Engineer: Our target is a DUF5329 domain-containing protein from Pseudomonadota, possibly just one domain: MRRVVAVLSSCCALAQAAPPPAPVQAEIDALLAGLQASGCEFQRNGRWHAGAEAVAHLQKKRDYLENRDAIRSTEDFIGLAASESSMSSQPYRVRCAGAEPVDSRAWLLQRLQELRRKKP

The starting binder is this nanobody, numbered sequentially along its chain: EVQLVESGGGLVQPGGSLRLSCAASGRTDDILILAWFRQAPGQEREFVAGIDRNDGYTLYADSVRGRFTNSRDNSKNTLYLQMNSLRAEDTAVYYCAARVTIYPGGKVTAENFDYWGQGTLVTVSS

Predicted complex (target, then binder):
């Protein structure tokens, strides 16, 4: 019985995740850097977090999603990782000095639109 | 694959306490949420308590809030449920469940959990 062949067939069970396209990775990097640099606070599950803590949380969710090939566009990242809590269903929010809080999804989509408008 | 094994169920008088344990093994790095559900005879499984594996946020069903406490060990792979002030209506089979998928708009309902233990029976009776 050739059990080595069966083991080789099962090697596909640990298929490696393909990274998102490079332009998508660059856009996500820019959004996270922008959030950290903004001085804004990020709300999840009723608590406000500084930009660095927010980026760390979103990077962990990004890593989970990339390991599962779930991010094919920057909008996928915003929708799946950065829009709402997967447990409470509460929307994530962003609060910047002098402004009312807004949903994180809307804030990040606007930042994405601005980023794409400035491309050469 | 994730495997979940519950323990700690038993017979207890009203007002008593029990501590349930759920040990997760296998691809535990994939786990996003660990939760307890329960099912009384003739009822659907209902959410009891859950913990976000990443940030430790805990959500409780209204019926158990203040009486039940979730916790986990340092590995984040063993989930505990401390059940105090037990009542007859807490009688059920208690299941540990794990979610490994992100569901947009995600609810803590049974269809949104990917792996399940075999259950442990809790009976609250005089």
């Amino acid at each position: 019985m050739r059990r080595v062949v069966a083991v080789l067939s099962s090697c596909c069970a640990l298929a490696q995740a393909a990274p998102p396209p490079a332009p998508v990775q660059a856009e996500i990097d820019a959004l996270l850097a922008g959030l950290q640099a903004s001085g804004c606070e990020f709300q999840r599950n009723g608590r406000w977090h500084a930009g660095a803590e927010a980026v760390a949380h979103l990077q962990k969710k990004r890593d989970y999603l990339e390991n599962r090939d779930a991010i094919r566009s920057t909008e996928d990242f915003i929708g799946l990782a950065a829009s709402e809590s997967s447990m409470s269903s509460q929307p994530y929010r962003v609060r910047c000095a002098g402004a009312e809080p807004v949903d994180s999804r809307a804030w990040l989509l606007q930042r994405l639109q601005e980023l794409r408008r400035k491309k050469p | 694959e994730v495997q979940l094994v519950e323990s700690g169920g038993g017979l207890v008088q009203p007002g008593g306490s029990l501590r349930l344990s759920c040990a997760a093994s296998g691809r535990t790095d994939d786990i996003l949420i660990l939760a307890w559900f329960r099912q009384a005879p003739g009822q659907e499984r209902e959410f009891v308590a859950g913990i976000d594996r990443n940030d430790g946020y805990t959500l409780y069903a209204d019926s158990v809030r203040g009486r039940f406490t979730n916790s986990r060990d340092n590995s984040k792979n063993t989930l505990y449920l401390q059940m105090n002030s037990l009542r007859a209506e807490d009688t059920a089979v208690y299941y540990c469940a794990a979610r490994v998928t992100i569901y947009p708009g995600g609810k803590v309902t049974a269809e949104n959990f990917d792996y399940w233990g075999q259950g442990t029976l809790v009976t609250v009776s005089s």

How does it sit?

Analyst: Every structure and binding change here is a computed prediction, not an observation. Binder CDR1 meets the target's helical Tyr64 and Arg68, while CDR2 reaches target Arg44, Asn45 and Lys60. CDR3 touches target Leu65 and Leu80 and hydrogen-bonds to the loop from Glu84 to Ser89. All three CDRs contact that loop's Met87. Each trial changes the baseline, the best binder so far.

Engineer: Does Leu32 to His, in CDR1, cost us any binding?

Analyst: No, predicted binding holds, and the baseline stays. Leucine rests against target Tyr64, whereas histidine only grazes Tyr64 and Ser86, so that packing seems dispensable here.

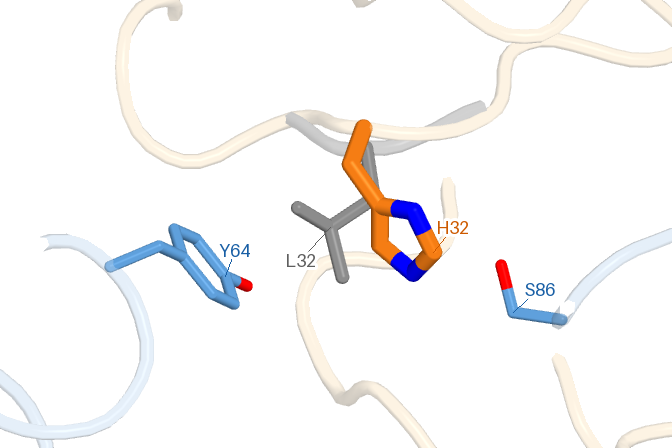
Leu32 to His near Tyr64 and Ser86, with the old side chain gray, the new one orange and target residues blue. Dashes in these pictures mark polar contacts in a single prediction; a bond that most other predictions lack is treated as absent in the text.

Engineer: Is Tyr57 to Leu, in CDR2, a favourable change?

Analyst: Yes, it is predicted to be favourable and becomes the baseline. Both side chains lie against target Asn45 and Met87. Binder Asp55 trades its salt bridge with target Arg44 for hydrogen bonds to His57 and Tyr92, so the benefit may be indirect.

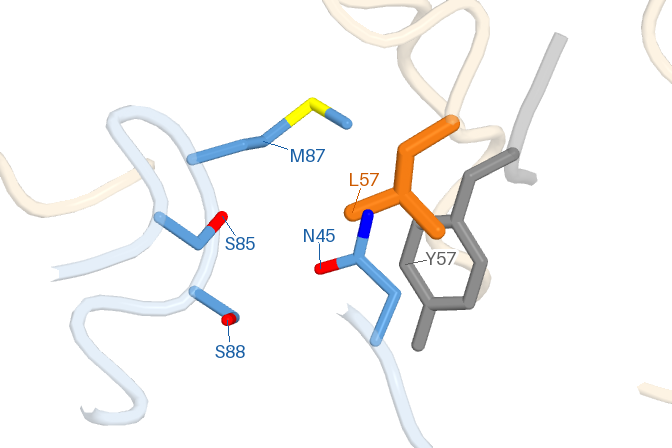
Tyr57 to Leu beside target Asn45 and Met87.

Engineer: Is the binder worse with Arg53 to Asp in CDR2 and Gly105 to Arg in CDR3?

Analyst: Yes, predicted binding is far worse, with no reliable placement. In the baseline, Arg53 contacts target Tyr64 and makes a backbone hydrogen bond to Lys60, while Gly105's backbone bonds to target Glu84 and Ser89. Charge reversal or crowding at the glycine could be responsible.

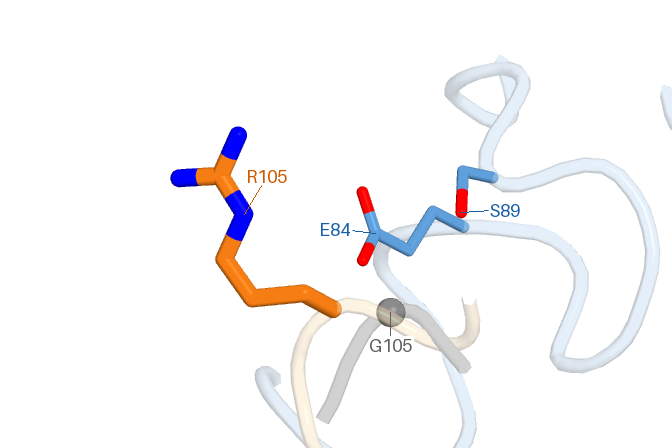
Gly105 to Arg near target Glu84 and Ser89.

Engineer: Would Arg99 to Lys, in CDR3, compromise the hold?

Analyst: Unlikely; the modelled hold is about the same, so we keep arginine. It only brushes target Ser86, and lysine makes no lasting contact. Elsewhere, binder Gly105 loses its bond to target Glu84, perhaps offset by new packing on Ser86 and Met87.

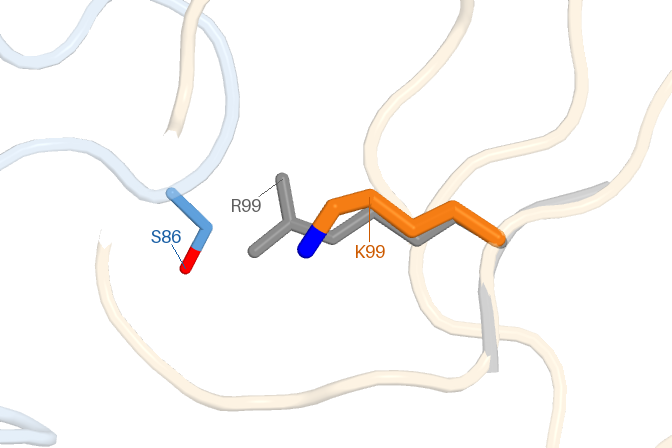
Arg99 to Lys near target Ser86.

Engineer: Do Asn54 to Phe in CDR2 and Gly106 to Ala in CDR3 help or hurt?

Analyst: They help in the predictions, and both enter the baseline. Asparagine touches target Lys61; phenylalanine spreads across Lys60, Lys61, Tyr64 and Ser86, and its backbone bonds to Lys60. Alanine keeps glycine's backbone bond to target Ser89, and binder Asp55 returns to target Arg44. A ring against the lysines' hydrocarbon stems is a plausible benefit, but neither replacement is tested alone.

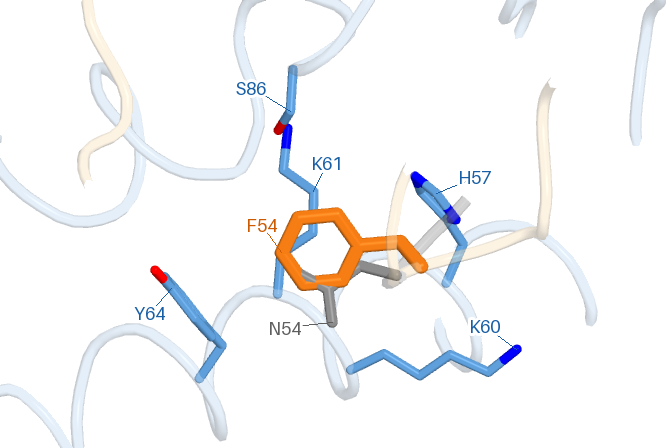
Asn54 to Phe among target His57, Lys60, Lys61, Tyr64 and Ser86.

Engineer: Rank Phe54 to Arg against the baseline: which binds more strongly?

Analyst: The baseline, by a large predicted margin. The ring's broad contact gives way to a complex that cannot be placed with confidence. Arginine would put positive charge beside target Lys60 and Lys61, which probably repel it.

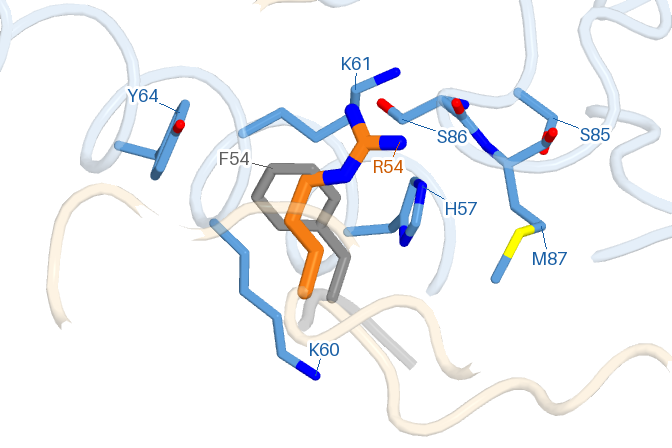
Phe54 to Arg, laid onto the earlier design's pose, near target Lys60, Lys61 and Tyr64.

Engineer: Does Ile33 to Leu, in CDR1, cost us anything?

Analyst: No cost is predicted, but no gain, so isoleucine stays. Leucine keeps the contact with target Met87 and adds Ser86. Either of these similarly sized hydrophobic side chains seems to suit the methionine.

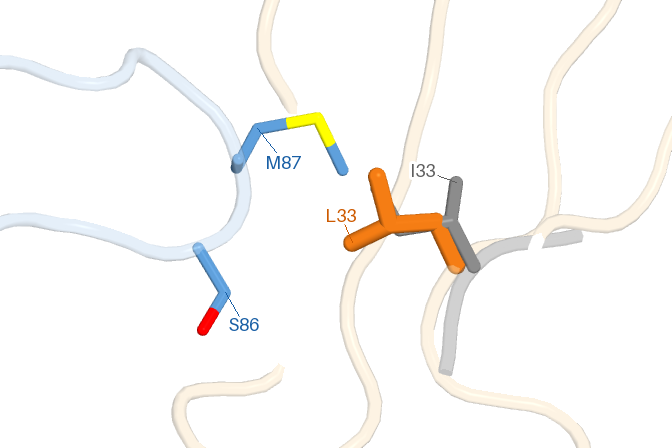
Ile33 to Leu beside target Ser86 and Met87.

Engineer: Could you say whether Asp55 to Trp, in CDR2, is favourable?

Analyst: No, it is computed to be unfavourable. Aspartate pairs with target Arg44 and touches His57. Tryptophan covers those plus His49 and Ala54, and binder Asp52 takes over the salt bridge. However, binder Phe54 loses its bond to target Lys60 and its contact with Ser86, suggesting that the bulk disturbs a neighbour.

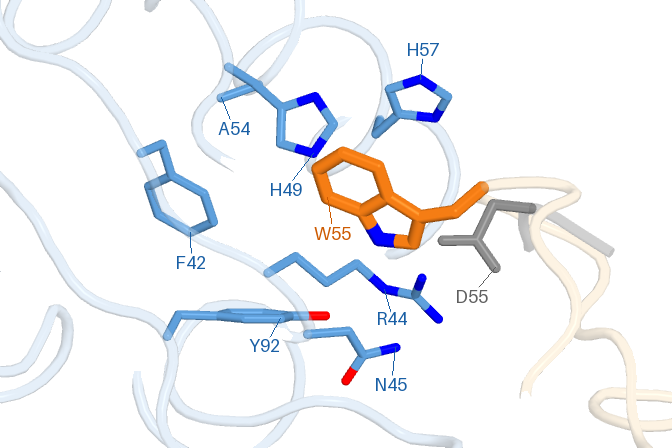
Asp55 to Trp among target Arg44, His49, Ala54 and His57.

Engineer: Is the binder worse after Leu59 to Phe, in CDR2?

Analyst: No, it is expected to bind about the same, and leucine stays. Both sit against target Met87, so the larger ring apparently fits without adding anything useful.

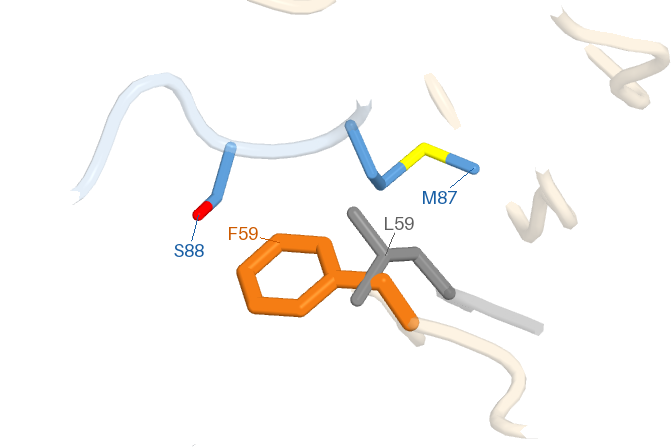
Leu59 to Phe near target Met87 and Ser88.

Engineer: Would Ile33 to Tyr together with Leu57 to Ser compromise the hold?

Analyst: Yes, the predicted loss is large. Tyrosine keeps target Met87 and adds Ser86, but serine gives up packing on Asn45 and Met87 for a hydrogen bond to Arg44. Binder Leu32 and Phe54 leave target Ser86, and binder Asp52 leaves Met87. New contacts elsewhere apparently cannot repay that lost packing, though either replacement could be the cause.

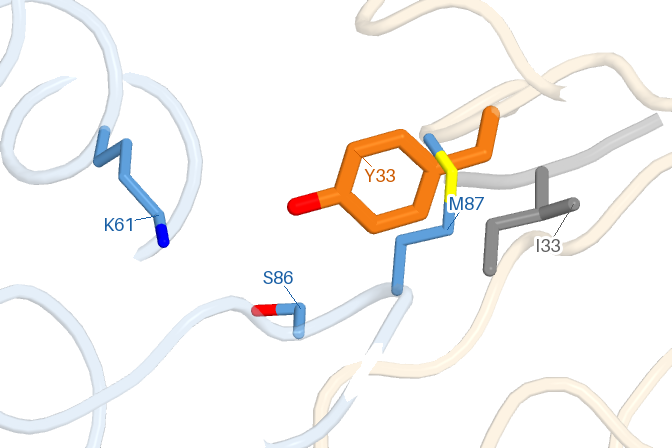
Ile33 to Tyr near target Lys61, Ser86 and Met87.

Engineer: Do Arg53 to Leu and Asp55 to His help or hurt?

Analyst: They hurt badly in the prediction, leaving no trustworthy binding position. The pair removes the arginine lying against target Tyr64 and the negative charge facing target Arg44. Either loss could matter.

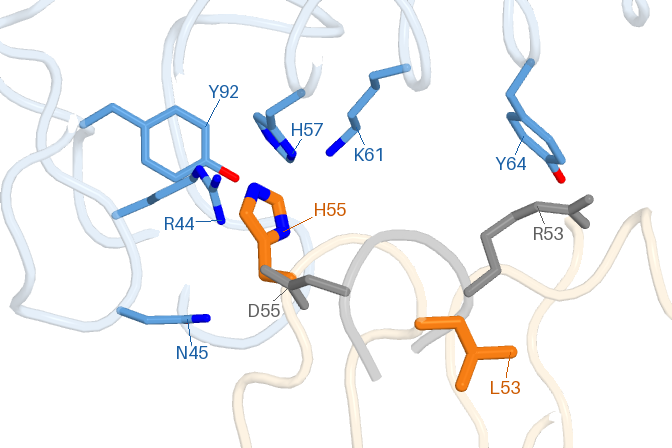
Arg53 to Leu and Asp55 to His near target Arg44, His57 and Tyr64.

Engineer: Rank Leu32 to Thr plus Arg99 to Trp against the baseline.

Analyst: The baseline is predicted to bind more strongly. Threonine swaps leucine's packing on target Tyr64 and Ser86 for a hydrogen bond to Tyr64. Tryptophan loses arginine's bond to the Ser86 backbone and finds no stable partner. Binder Phe54 and Ile102 also leave target Ser86 and Leu65 respectively, so the damage may spread beyond the replaced pair.

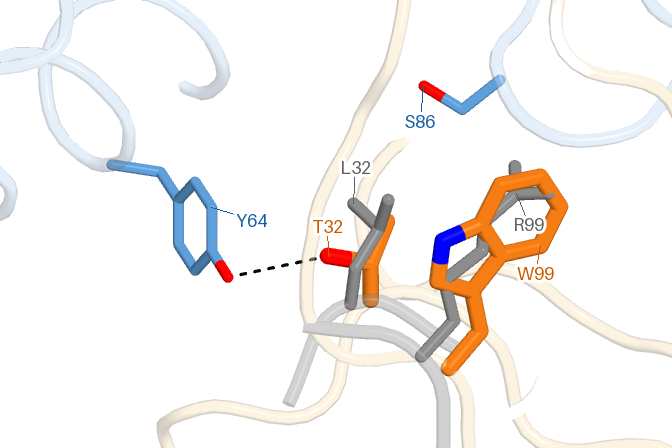
Leu32 to Thr and Arg99 to Trp near target Tyr64 and Ser86.

Engineer: Does Leu57 to Tyr, restoring the starting residue, cost us binding?

Analyst: No, it gains predicted binding and becomes the baseline. Both residues still contact target Asn45 and Met87, so the contacts don't explain it. The binder now carries Phe54 and Ala106, and the preference at 57 may depend on that context.

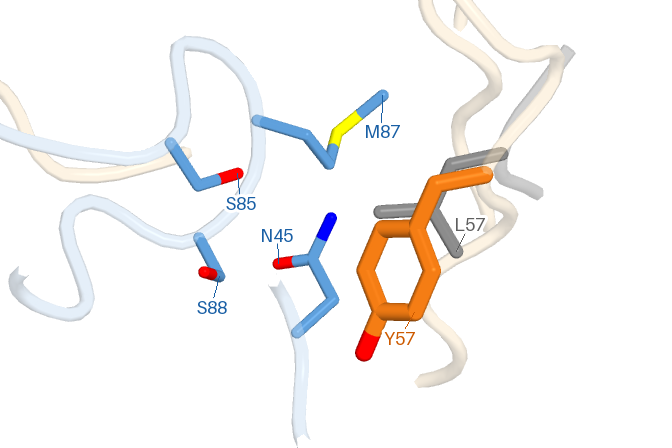
Leu57 to Tyr beside target Asn45 and Met87.

Engineer: Is Ile102 to Arg, in CDR3, favourable?

Analyst: No, the prediction is unfavourable. Isoleucine nestles against target Tyr64 and Leu65, while arginine merely skims Leu65. That hydrophobic patch probably suits a charged side chain poorly.

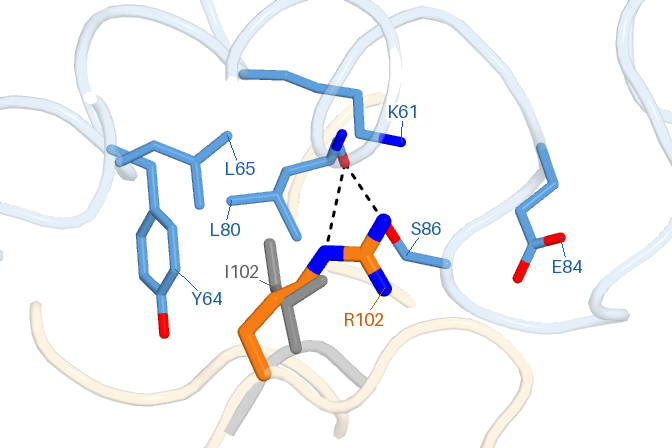
Ile102 to Arg near target Lys61, Tyr64, Leu65 and Leu80.

Engineer: Is the binder worse with Leu32 to His and Arg99 to Lys together?

Analyst: Yes, predicted binding is worse, although each was neutral on an earlier baseline. Histidine hydrogen-bonds to target Ser86 in place of leucine's packing on Tyr64 and Ser86, and lysine loses arginine's faint touch on Ser86. Small losses may add up, or the changed baseline may be less tolerant.

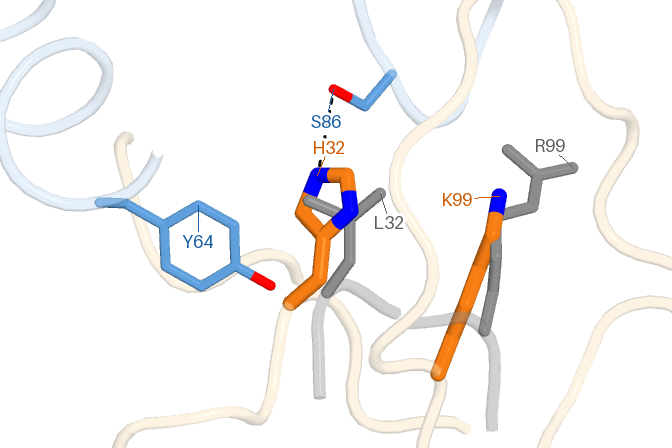
Leu32 to His and Arg99 to Lys near target Tyr64 and Ser86.

Engineer: Would Arg53 to Leu with Glu111 to Gly, in CDR3, compromise the hold?

Analyst: Yes, the modelled hold weakens. Leucine loses arginine's contact with target Tyr64, and binder Val108 replaces Asp52 against target Met87. Position 111 has no persistent target contact either way. That points toward Arg53, but glycine could also loosen CDR3.

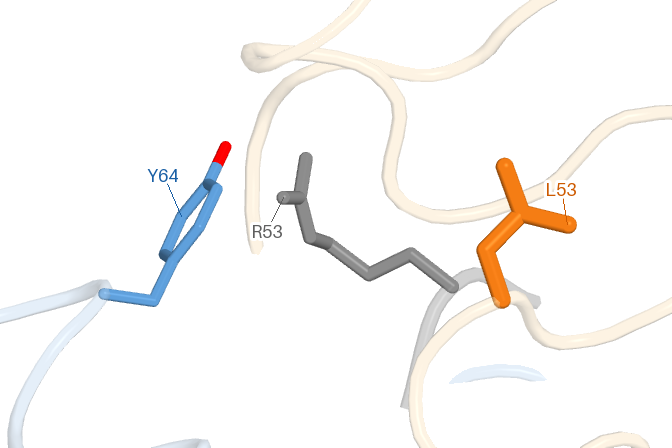
Arg53 to Leu near target Tyr64.

Engineer: Which design is best overall?

Analyst: The one carrying Asn54 to Phe and Gly106 to Ala, with Tyr57 restored: EVQLVESGGGLVQPGGSLRLSCAASGRTDDILILAWFRQAPGQEREFVAGIDRFDGYTLYADSVRGRFTNSRDNSKNTLYLQMNSLRAEDTAVYYCAARVTIYPGAKVTAENFDYWGQGTLVTVSS

It is predicted to bind far better than the start, with moderate confidence in its interface.

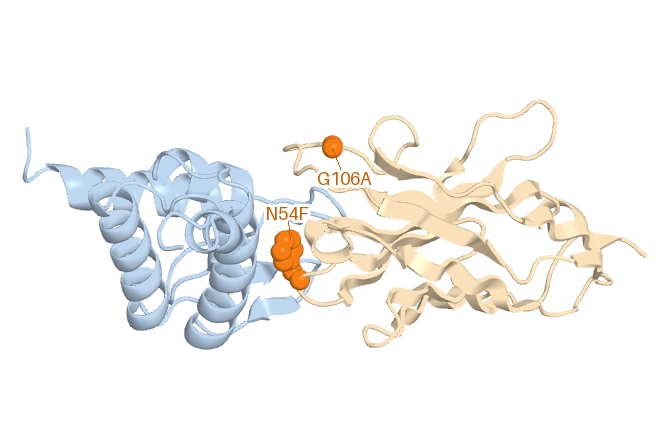
The final complex, with the target pale blue, the binder pale orange and side chains that differ from the start as orange spheres.

Engineer: What does this target want from a binder?

Analyst: On the target's helical face, the predictions favour binder Phe54 across Lys60, Lys61 and Tyr64, and hydrophobic Ile102 against Tyr64 and Leu65. Binder Leu32 and Arg53 also meet Tyr64 and look worth keeping, though that evidence comes from paired replacements.

Around target Met87, they favour hydrophobic side chains on the binder: isoleucine or leucine at 33, leucine or phenylalanine at 59, and tyrosine at 57 in this context. The best design also sets binder Asp30 and Asp55 against target Arg68 and Arg44, and keeps small residues at 105 and 106, whose backbones bond to target Glu84 and Ser89.

They argue against arginine at 54 or 102, tryptophan at 55, and combinations that trade hydrophobic packing for lone hydrogen bonds.